# Minibinder variants against a bacterial LAGLIDADG protein

Target sequence: MTLGSFVRKRKYLFWSTKNYDGLSKEAVVEGILNYGDMNDVRELISLLGIQVVAKIFHEQTNRPRINYRPEVKNYFQLYFQKYA

Starting binder: MEGIIEEIEKLAKQLKKARQEVAKLMESGKESDDELYKKAKSNGGPQSTMIFLLKELAKNGELSKEIRRDLIYAANQGDEELALKVLKEIKKEQ

A model of the two together, with the target as the first chain:
């Protein structure tokens, strides 16, 4: 499965673009962690690997202004602390 | 505005306890990740309210520039621990 095909199965989560194949891994991680369910999260991890997803998440949340909802950020901080 | 400080403090303490509960349950392994995520997301309302109130408090010109900056930072991080720390500093200066 490619990143583009993964995104195309979940178009309702990526409503701001028509170019699904042009989305970066970082954009896909942000979208899935913010708006996906845990099945979407587990499939993303299967596709990219947990170390890649965790690294991107850490970089995205290590900023003065964070594009994650706080409750989502708090959960995945714990999640990756346990599993990554 | 003492009322807004009290409300932020109440919400921050609630969120701190809720975060600790999720962490404990996750370490135990007794609940599915689906149930834990659902539980964590239920804190979205209180989190949003705390963030809003932190930003409203930061508009108070009677507070020092440094305190107002710290309130905005805590809001941007969505961090209830930082919020409680800044509120403690405000109380010291009263």
């Amino acid at each position: 499965m490619t990143l583009g095909s993964f995104v195309r199965k979940r178009k309702y989560l990526f409503w701001s673009t028509k170019n699904y194949d042009g989305l970066s891994k970082e954009a896909v991680v942000e979208g899935i962690l913010n708006y996906g369910d845990m099945n979407d999260v587990r499939e993303l991890i299967s596709l990219l690997g947990i170390q890649v997803v965790a690294k991107i998440f850490h970089e995205q949340t290590n900023r003065p202004r964070i594009n994650y909802r706080p409750e989502v950020k708090n959960y995945f901080q714990l999640y990756f602390q346990k599993y990554a | 505005m003492e009322g807004i400080i009290e409300e932020i403090e109440k919400l921050a303490k609630q969120l701190k306890k809720a975060r600790q509960e999720v962490a404990k349950l996750m370490e135990s392994g007794k609940e599915s990740d689906d149930e834990l995520y659902k539980k964590a997301k239920s804190n979205g309302g209180p989190q949003s309210t705390m963030i809003f109130l932190l930003k409203e408090l930061a508009k108070n010109g009677e507070l020092s520039k440094e305190i107002r900056r710290d309130l905005i930072y805590a809001a941007n991080q969505g961090d209830e621990e930082l919020a409680l720390k800044v509120l403690k500093e405000i109380k010291k200066e009263q």

The target was a bacterial homing endonuclease LAGLIDADG domain-containing protein, or possibly one domain of it, and the binder had 94 residues. The site centred on the target helix running from Pro70 to Tyr83, which presented Tyr75, Phe76, Leu78 and Tyr79. Flanking it were target Leu33, Met38 and Arg42, and a loop spanning Arg63 to Arg69.

All structures and outcomes here were computed predictions, and none was measured at the bench. Each round was compared with the best design so far, called the reference, and its changes were carried forward only if it ranked higher.

## Round 1: Tyr37Phe

Binder Tyr37, on helix 2, lay against target Met38, Tyr75 and Phe76 and hydrogen-bonded to the Leu33 backbone. The change to phenylalanine tended to leave predicted binding alone. Phe37 lost the hydrogen bond, kept the packing and added target Asp37, suggesting that the ring mattered more than its hydroxyl.

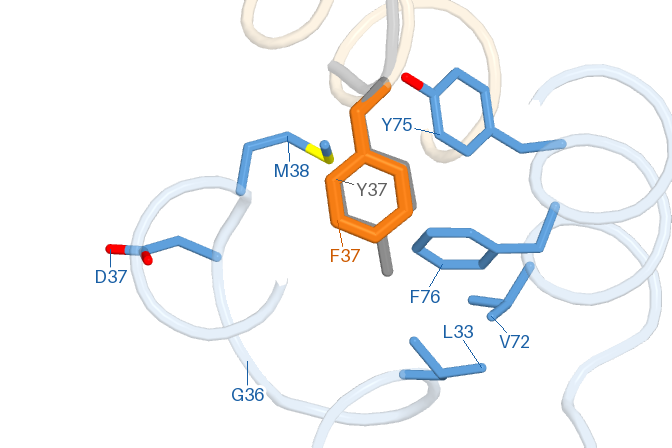
Tyr37Phe, with the old side chain in gray, the new one in orange, and target residues including Leu33, Met38, Tyr75 and Phe76 in blue. In every panel, a dashed line is a polar contact in that particular model; the text goes by what most predictions agree on, which may be fewer bonds.

## Round 2: Gly44Phe

Binder Gly44, on helix 2, only grazed target Glu71. Phenylalanine here was a predicted regression from the reference. The ring packed against Glu71, and covering a carboxylate with a hydrophobic group may have cost more than the contact returned.

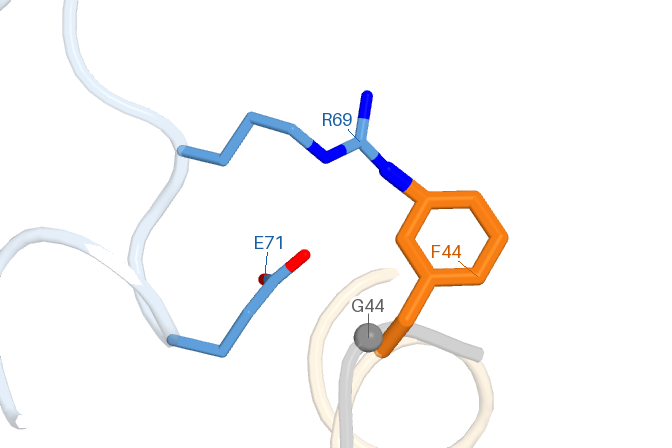
Gly44Phe beside target Arg69 and Glu71.

## Round 3: Asn76Trp, Gln77Tyr, Gly78Val

On binder helix 3, Asn76 brushed target Pro64, Arg65 and Ile66, while Gln77 hydrogen-bonded to the backbone of target Arg63 and Pro64. Gly78, in the following loop, skimmed target Pro70. In silico, the three changes lowered affinity sharply.

All three new side chains found packing partners, and binder Arg19 came near the like charge of target Lys73. Tyr77 kept a main-chain bond to Lys73 but lost the bonds to the target loop. That loss was a plausible cause, though it was not isolated.

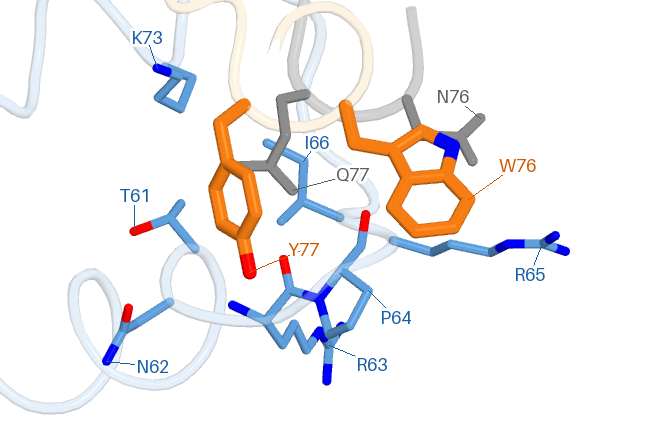
Gln77Tyr and Asn76Trp with target Thr61 through Ile66 and Lys73.

## Round 4: Tyr37Trp

Tryptophan replaced binder Tyr37 among target Met38, Tyr75 and Phe76. This tended to worsen modelled binding. Trp37 kept those neighbours and reached target Val72, but lost the Leu33 bond. Phenylalanine had lost that bond harmlessly, so the indole's size or shape was the likelier problem.

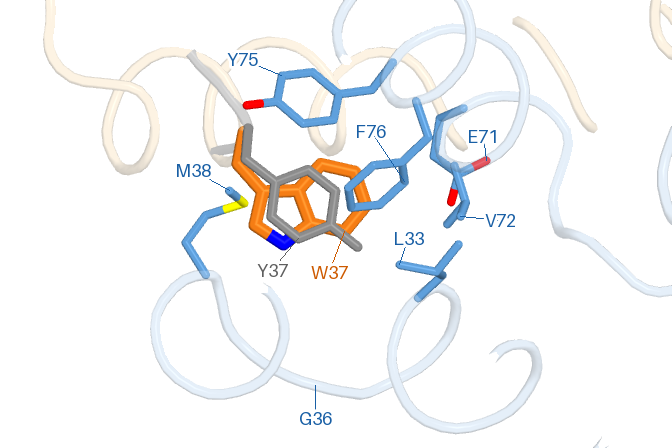
Tyr37Trp among target Met38, Val72, Tyr75 and Phe76.

## Round 5: Tyr37Ile, Ala40Ile, Asn76Glu

Binder Tyr37 and Ala40, a turn apart on helix 2, both rested on target Tyr75, and binder Asn76 lightly touched the target loop around Arg65. The variant came in as a large predicted regression. It could not be placed on the target with confidence, so its contacts were unknown and no single change could be blamed.

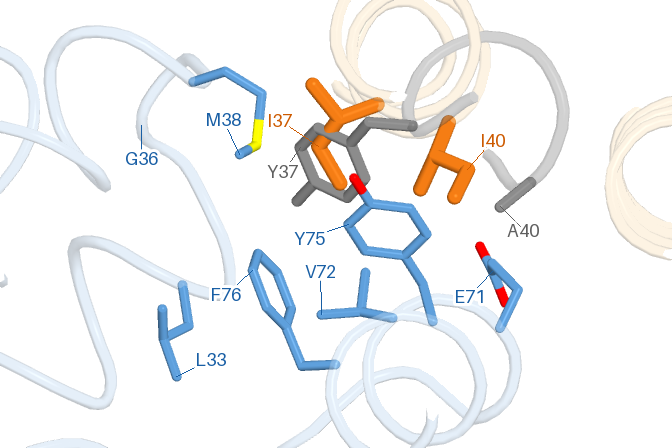
Tyr37Ile and Ala40Ile with target Met38, Glu71, Tyr75 and Phe76.

## Round 6: Ile51Val

Binder Ile51, on helix 2, leaned on target Pro70. Shortening it to valine raised computed affinity, and this variant became the reference. Val51 had no consistent target contact, while binder Tyr73 now packed against target Pro64. The smaller side chain may have let helix 3 settle toward the target loop, although the contacts did not establish this.

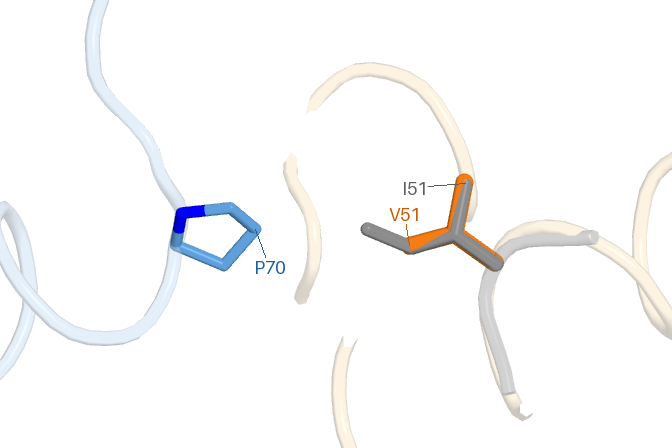
Ile51Val near target Pro70.

## Round 7: Ala40Thr

Threonine replaced binder Ala40, whose methyl group sat against target Tyr75. Predicted binding worsened greatly. Thr40 touched both Tyr75 and Glu71 of the target, and binder Gln47 gained a hydrogen bond to the Glu71 backbone. These added contacts did not explain the drop; possibly a branched, partly polar side chain fitted poorly in a space suited to a methyl.

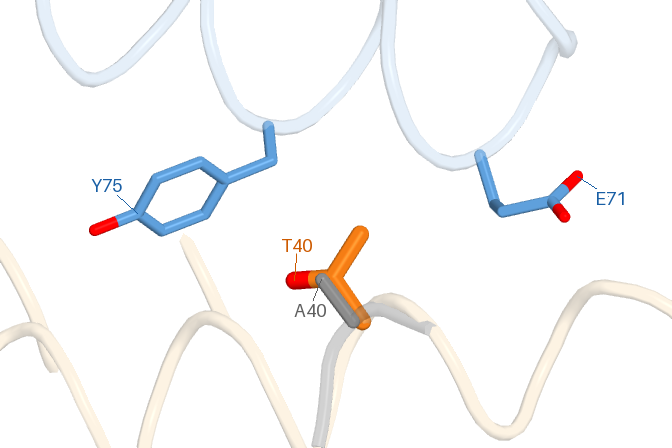
Ala40Thr beside target Glu71 and Tyr75.

## Round 8: Ala40Val, Lys41Arg, Glu80Lys

Binder Ala40 rested on target Tyr75, and its neighbour Lys41 grazed target Arg69 and Glu71. Binder Glu80, on helix 4, just reached target Asn74. The three changes were predicted to fall far below the reference, and no reliable binding arrangement emerged. A branched residue at position 40 was again a suspect, but the other changes could have contributed.

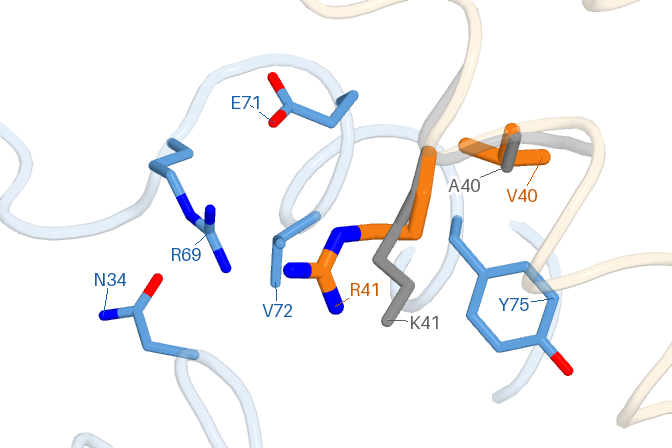
Lys41Arg and Ala40Val with target Arg69, Glu71 and Tyr75.

## Round 9: Gly44Lys

Lysine replaced binder Gly44, which had minimal contact with target Glu71. In silico, affinity stayed about the same. Lys44 lay against Glu71 but also approached target Arg69, so attraction and repulsion may have cancelled. A flexible, charged side chain seemed easier to accommodate on this polar patch than phenylalanine had been.

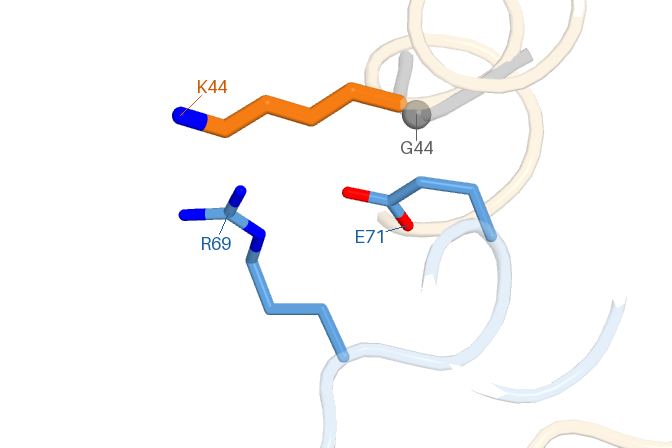
Gly44Lys near target Arg69 and Glu71.

## Round 10: Val22Ala, Asp33Ser, Tyr37Trp

Binder Val22, on helix 1, touched target Leu78. On helix 2, Asp33 hydrogen-bonded to target Tyr83, and Tyr37 filled the pocket formed by target Met38, Tyr75 and Phe76. Together the changes tended to weaken predicted binding.

Ala22 scarcely reached Leu78, Ser33 lost Tyr83 while keeping a main-chain bond to Tyr75, and Trp37 again extended to target Val72. Tryptophan had already been unfavorable alone, so the cost of the other two changes was unclear.

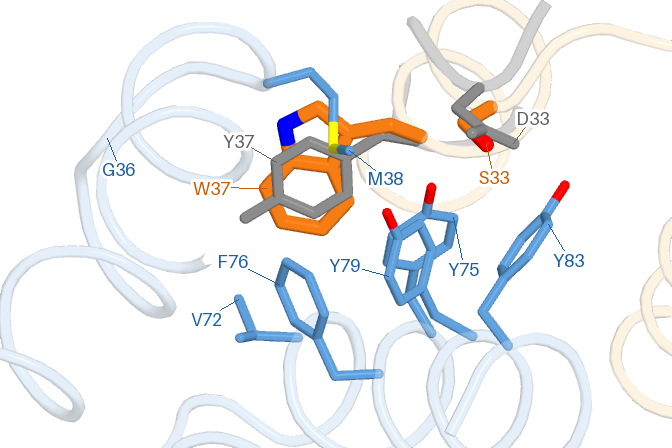
Tyr37Trp and Asp33Ser with target Met38, Tyr75, Phe76 and Tyr83.

## Round 11: Arg19Tyr

Binder Arg19, on helix 1, lay along target Asn74. Tyrosine was a predicted improvement and joined Val51 in the new reference. Tyr19 packed against both Asn74 and Glu71 of the target. Elsewhere, binder Leu36 gained contact with target Tyr75, and binder Val22 left target Leu78. The ring probably offered the target helix a broader, less mobile surface than arginine had.

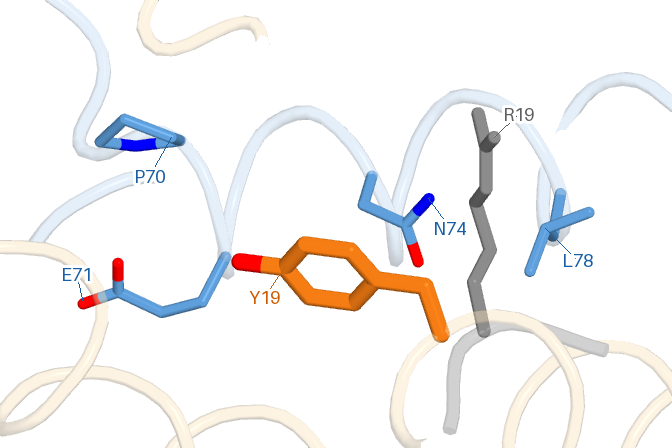
Arg19Tyr with target Pro70, Glu71, Asn74 and Leu78.

## Round 12: Met26Glu, Asp34Ser, Gly44Glu

Binder Met26, on helix 1, nestled among target Tyr75, Leu78, Tyr79 and Lys82. On helix 2, Asp34 formed a salt bridge with target Arg42, and Gly44 skimmed target Glu71. Computed affinity dropped steeply with these changes, and the binder had no dependable placement. A charge in a hydrophobic patch, a missing salt bridge and an acid beside Glu71 were all plausible causes that this round could not separate.

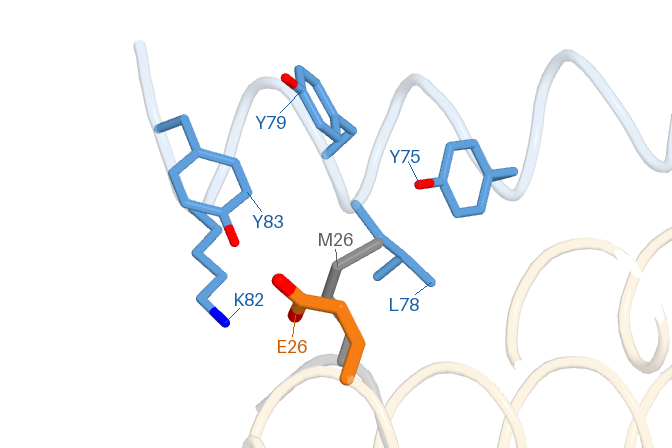
Met26Glu, laid onto the earlier design's pose, with target Tyr75, Leu78, Tyr79 and Lys82.

## Round 13: Tyr37Phe

In the reference carrying Tyr19 and Val51, binder Tyr37 still occupied its pocket and bonded to the target Leu33 backbone. Phenylalanine left modelled binding about where it was and was not retained. Phe37 contacted target Asp37, Met38, Tyr75 and Phe76, again implying that the hydroxyl was dispensable.

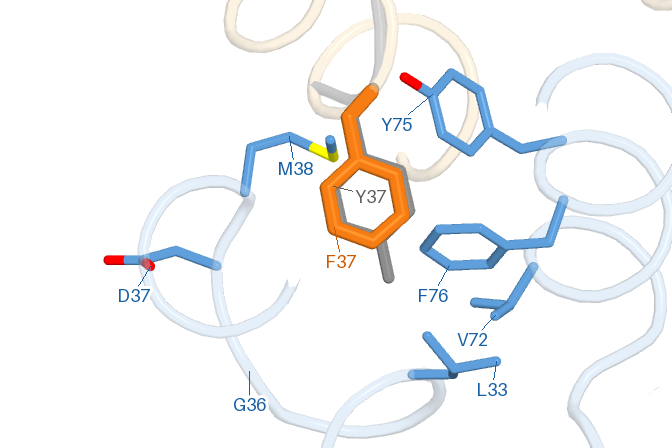
Tyr37Phe among target Leu33, Asp37, Met38, Tyr75 and Phe76.

## Round 14: Tyr37Asp

Aspartate replaced the binder ring that lay against target Met38, Tyr75 and Phe76. The prediction was a severe regression from the reference. Binder Asp37 still touched Met38 and Tyr75 but lost Phe76 and the Leu33 bond, and binder Leu36 came off Tyr75. A short, charged side chain probably underfilled this hydrophobic pocket and was costly to strip of water.

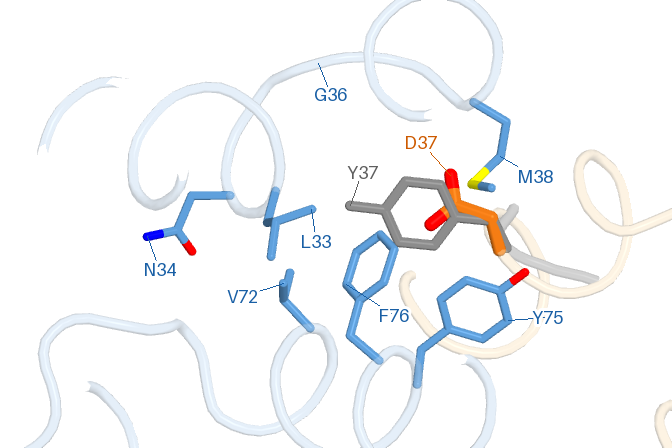
Tyr37Asp with target Leu33, Met38, Tyr75 and Phe76.

## Round 15: Asp33Thr, Leu36Phe, Lys41Arg

Along binder helix 2, Asp33 bonded to target Tyr75 and Tyr83, Leu36 touched Tyr75, and Lys41 brushed target Gly36, Arg69 and Glu71. In silico, this set reduced affinity greatly. No trustworthy pose was obtained, so contacts offered no explanation. Lys41Arg had also been part of round 8, but was never tested alone.

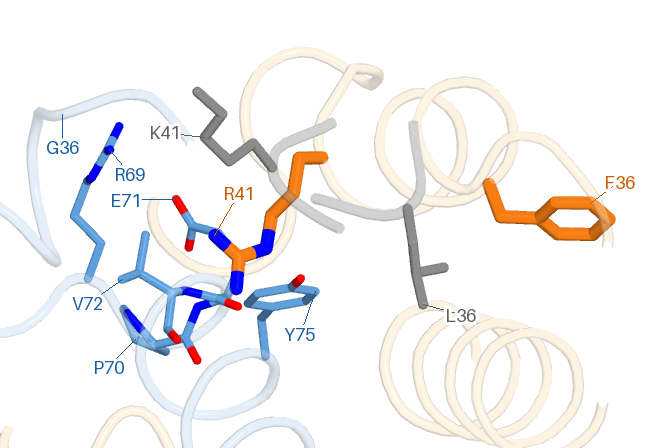
Lys41Arg and Leu36Phe, laid onto the earlier design's pose, with target Arg69, Glu71 and Tyr75.

## Round 16: Tyr37Met

Methionine took the place of binder Tyr37 beside target Leu33, Met38, Tyr75 and Phe76. It tended to worsen predicted binding. Met37 reached the same target residues as phenylalanine had, but binder Leu36 lost Tyr75 and binder Lys41 approached the like charge of target Arg69. Hydrophobicity alone appeared insufficient, perhaps because a rigid ring held the surrounding contacts in place better.

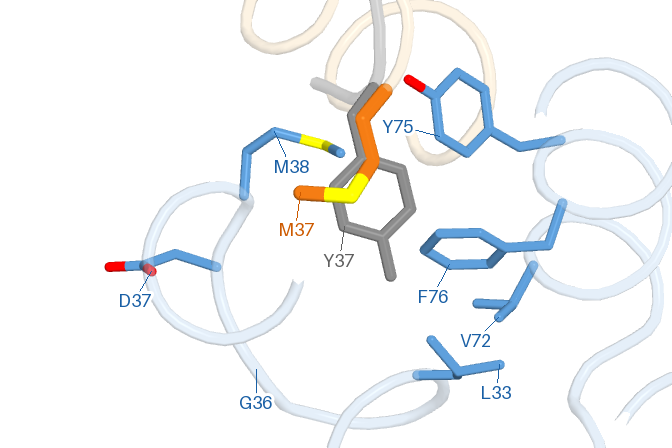
Tyr37Met among target Asp37, Met38, Tyr75 and Phe76.

## Round 17: Tyr37Phe, Gln47Ser, Lys55Arg

On binder helix 2, Tyr37 sat against target Met38, Tyr75 and Phe76, Gln47 rested on target Pro70, and Lys55 had no lasting target contact. The combination was a predicted improvement and became the reference.

Phe37 packed as before, and Ser47 kept Pro70 while adding a hydrogen bond to target Glu71. Arg55 lay near target Arg65, a like charge. Binder Asn76 gained a backbone-to-backbone bond with target Ile66, while binder Asp33 lost its main-chain bond to Tyr75. Since Tyr37Phe alone had been neutral twice, the gain may have involved the new hydrogen bonds, but no one change could be credited.

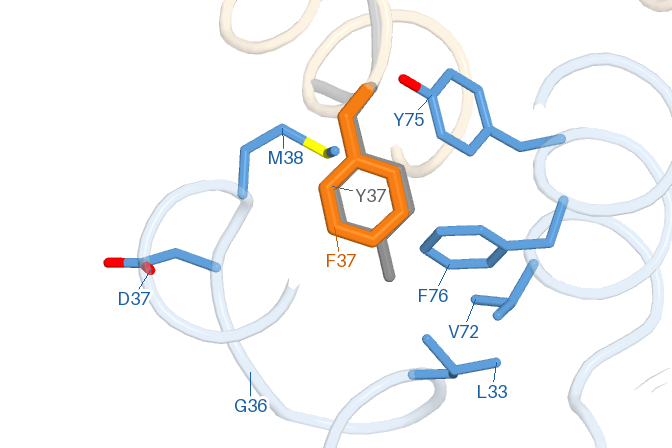
Tyr37Phe with target Asp37, Met38, Tyr75 and Phe76.

## The best design

The round 17 variant ranked highest overall and was predicted to bind far better than the start, with a confidently modelled interface. It carried Arg19Tyr, Tyr37Phe, Gln47Ser, Ile51Val and Lys55Arg.

Final sequence: MEGIIEEIEKLAKQLKKAYQEVAKLMESGKESDDELFKKAKSNGGPSSTMVFLLRELAKNGELSKEIRRDLIYAANQGDEELALKVLKEIKKEQ

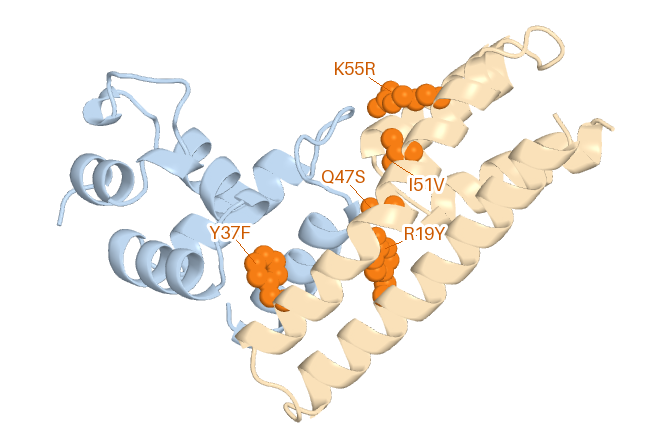
The whole final complex, with the target in pale blue, the binder in pale orange, and side chains that differ from the start as orange spheres.

## What this target wants from a binder

The predictions favored a closely fitted hydrophobic core around target Tyr75, made by binder Met26, Leu36, Ala40 and a single aromatic ring at position 37. Phenylalanine and tyrosine served about equally there. Tyrosine was preferred over arginine at binder position 19, facing target Glu71 and Asn74, and valine over isoleucine at position 51.

Polar contacts surrounded that core in the best model. Binder Asp33 paired with target Tyr83, Asp34 with target Arg42 and Ser47 with target Glu71, while binder Asn76 and Gln77 held the backbone of the target loop. These positions, like Met26 and Leu36, were changed only in combinations, so their individual value remained an inference.

The predictions disfavored a larger, more flexible or acidic side chain at binder position 37, a branched one at position 40, and phenylalanine at position 44, where lysine was tolerated. Extra contact was a poor guide by itself: several bulkier side chains touched more of the target and ranked lower, whereas trimming position 51 gave up a contact and ranked higher.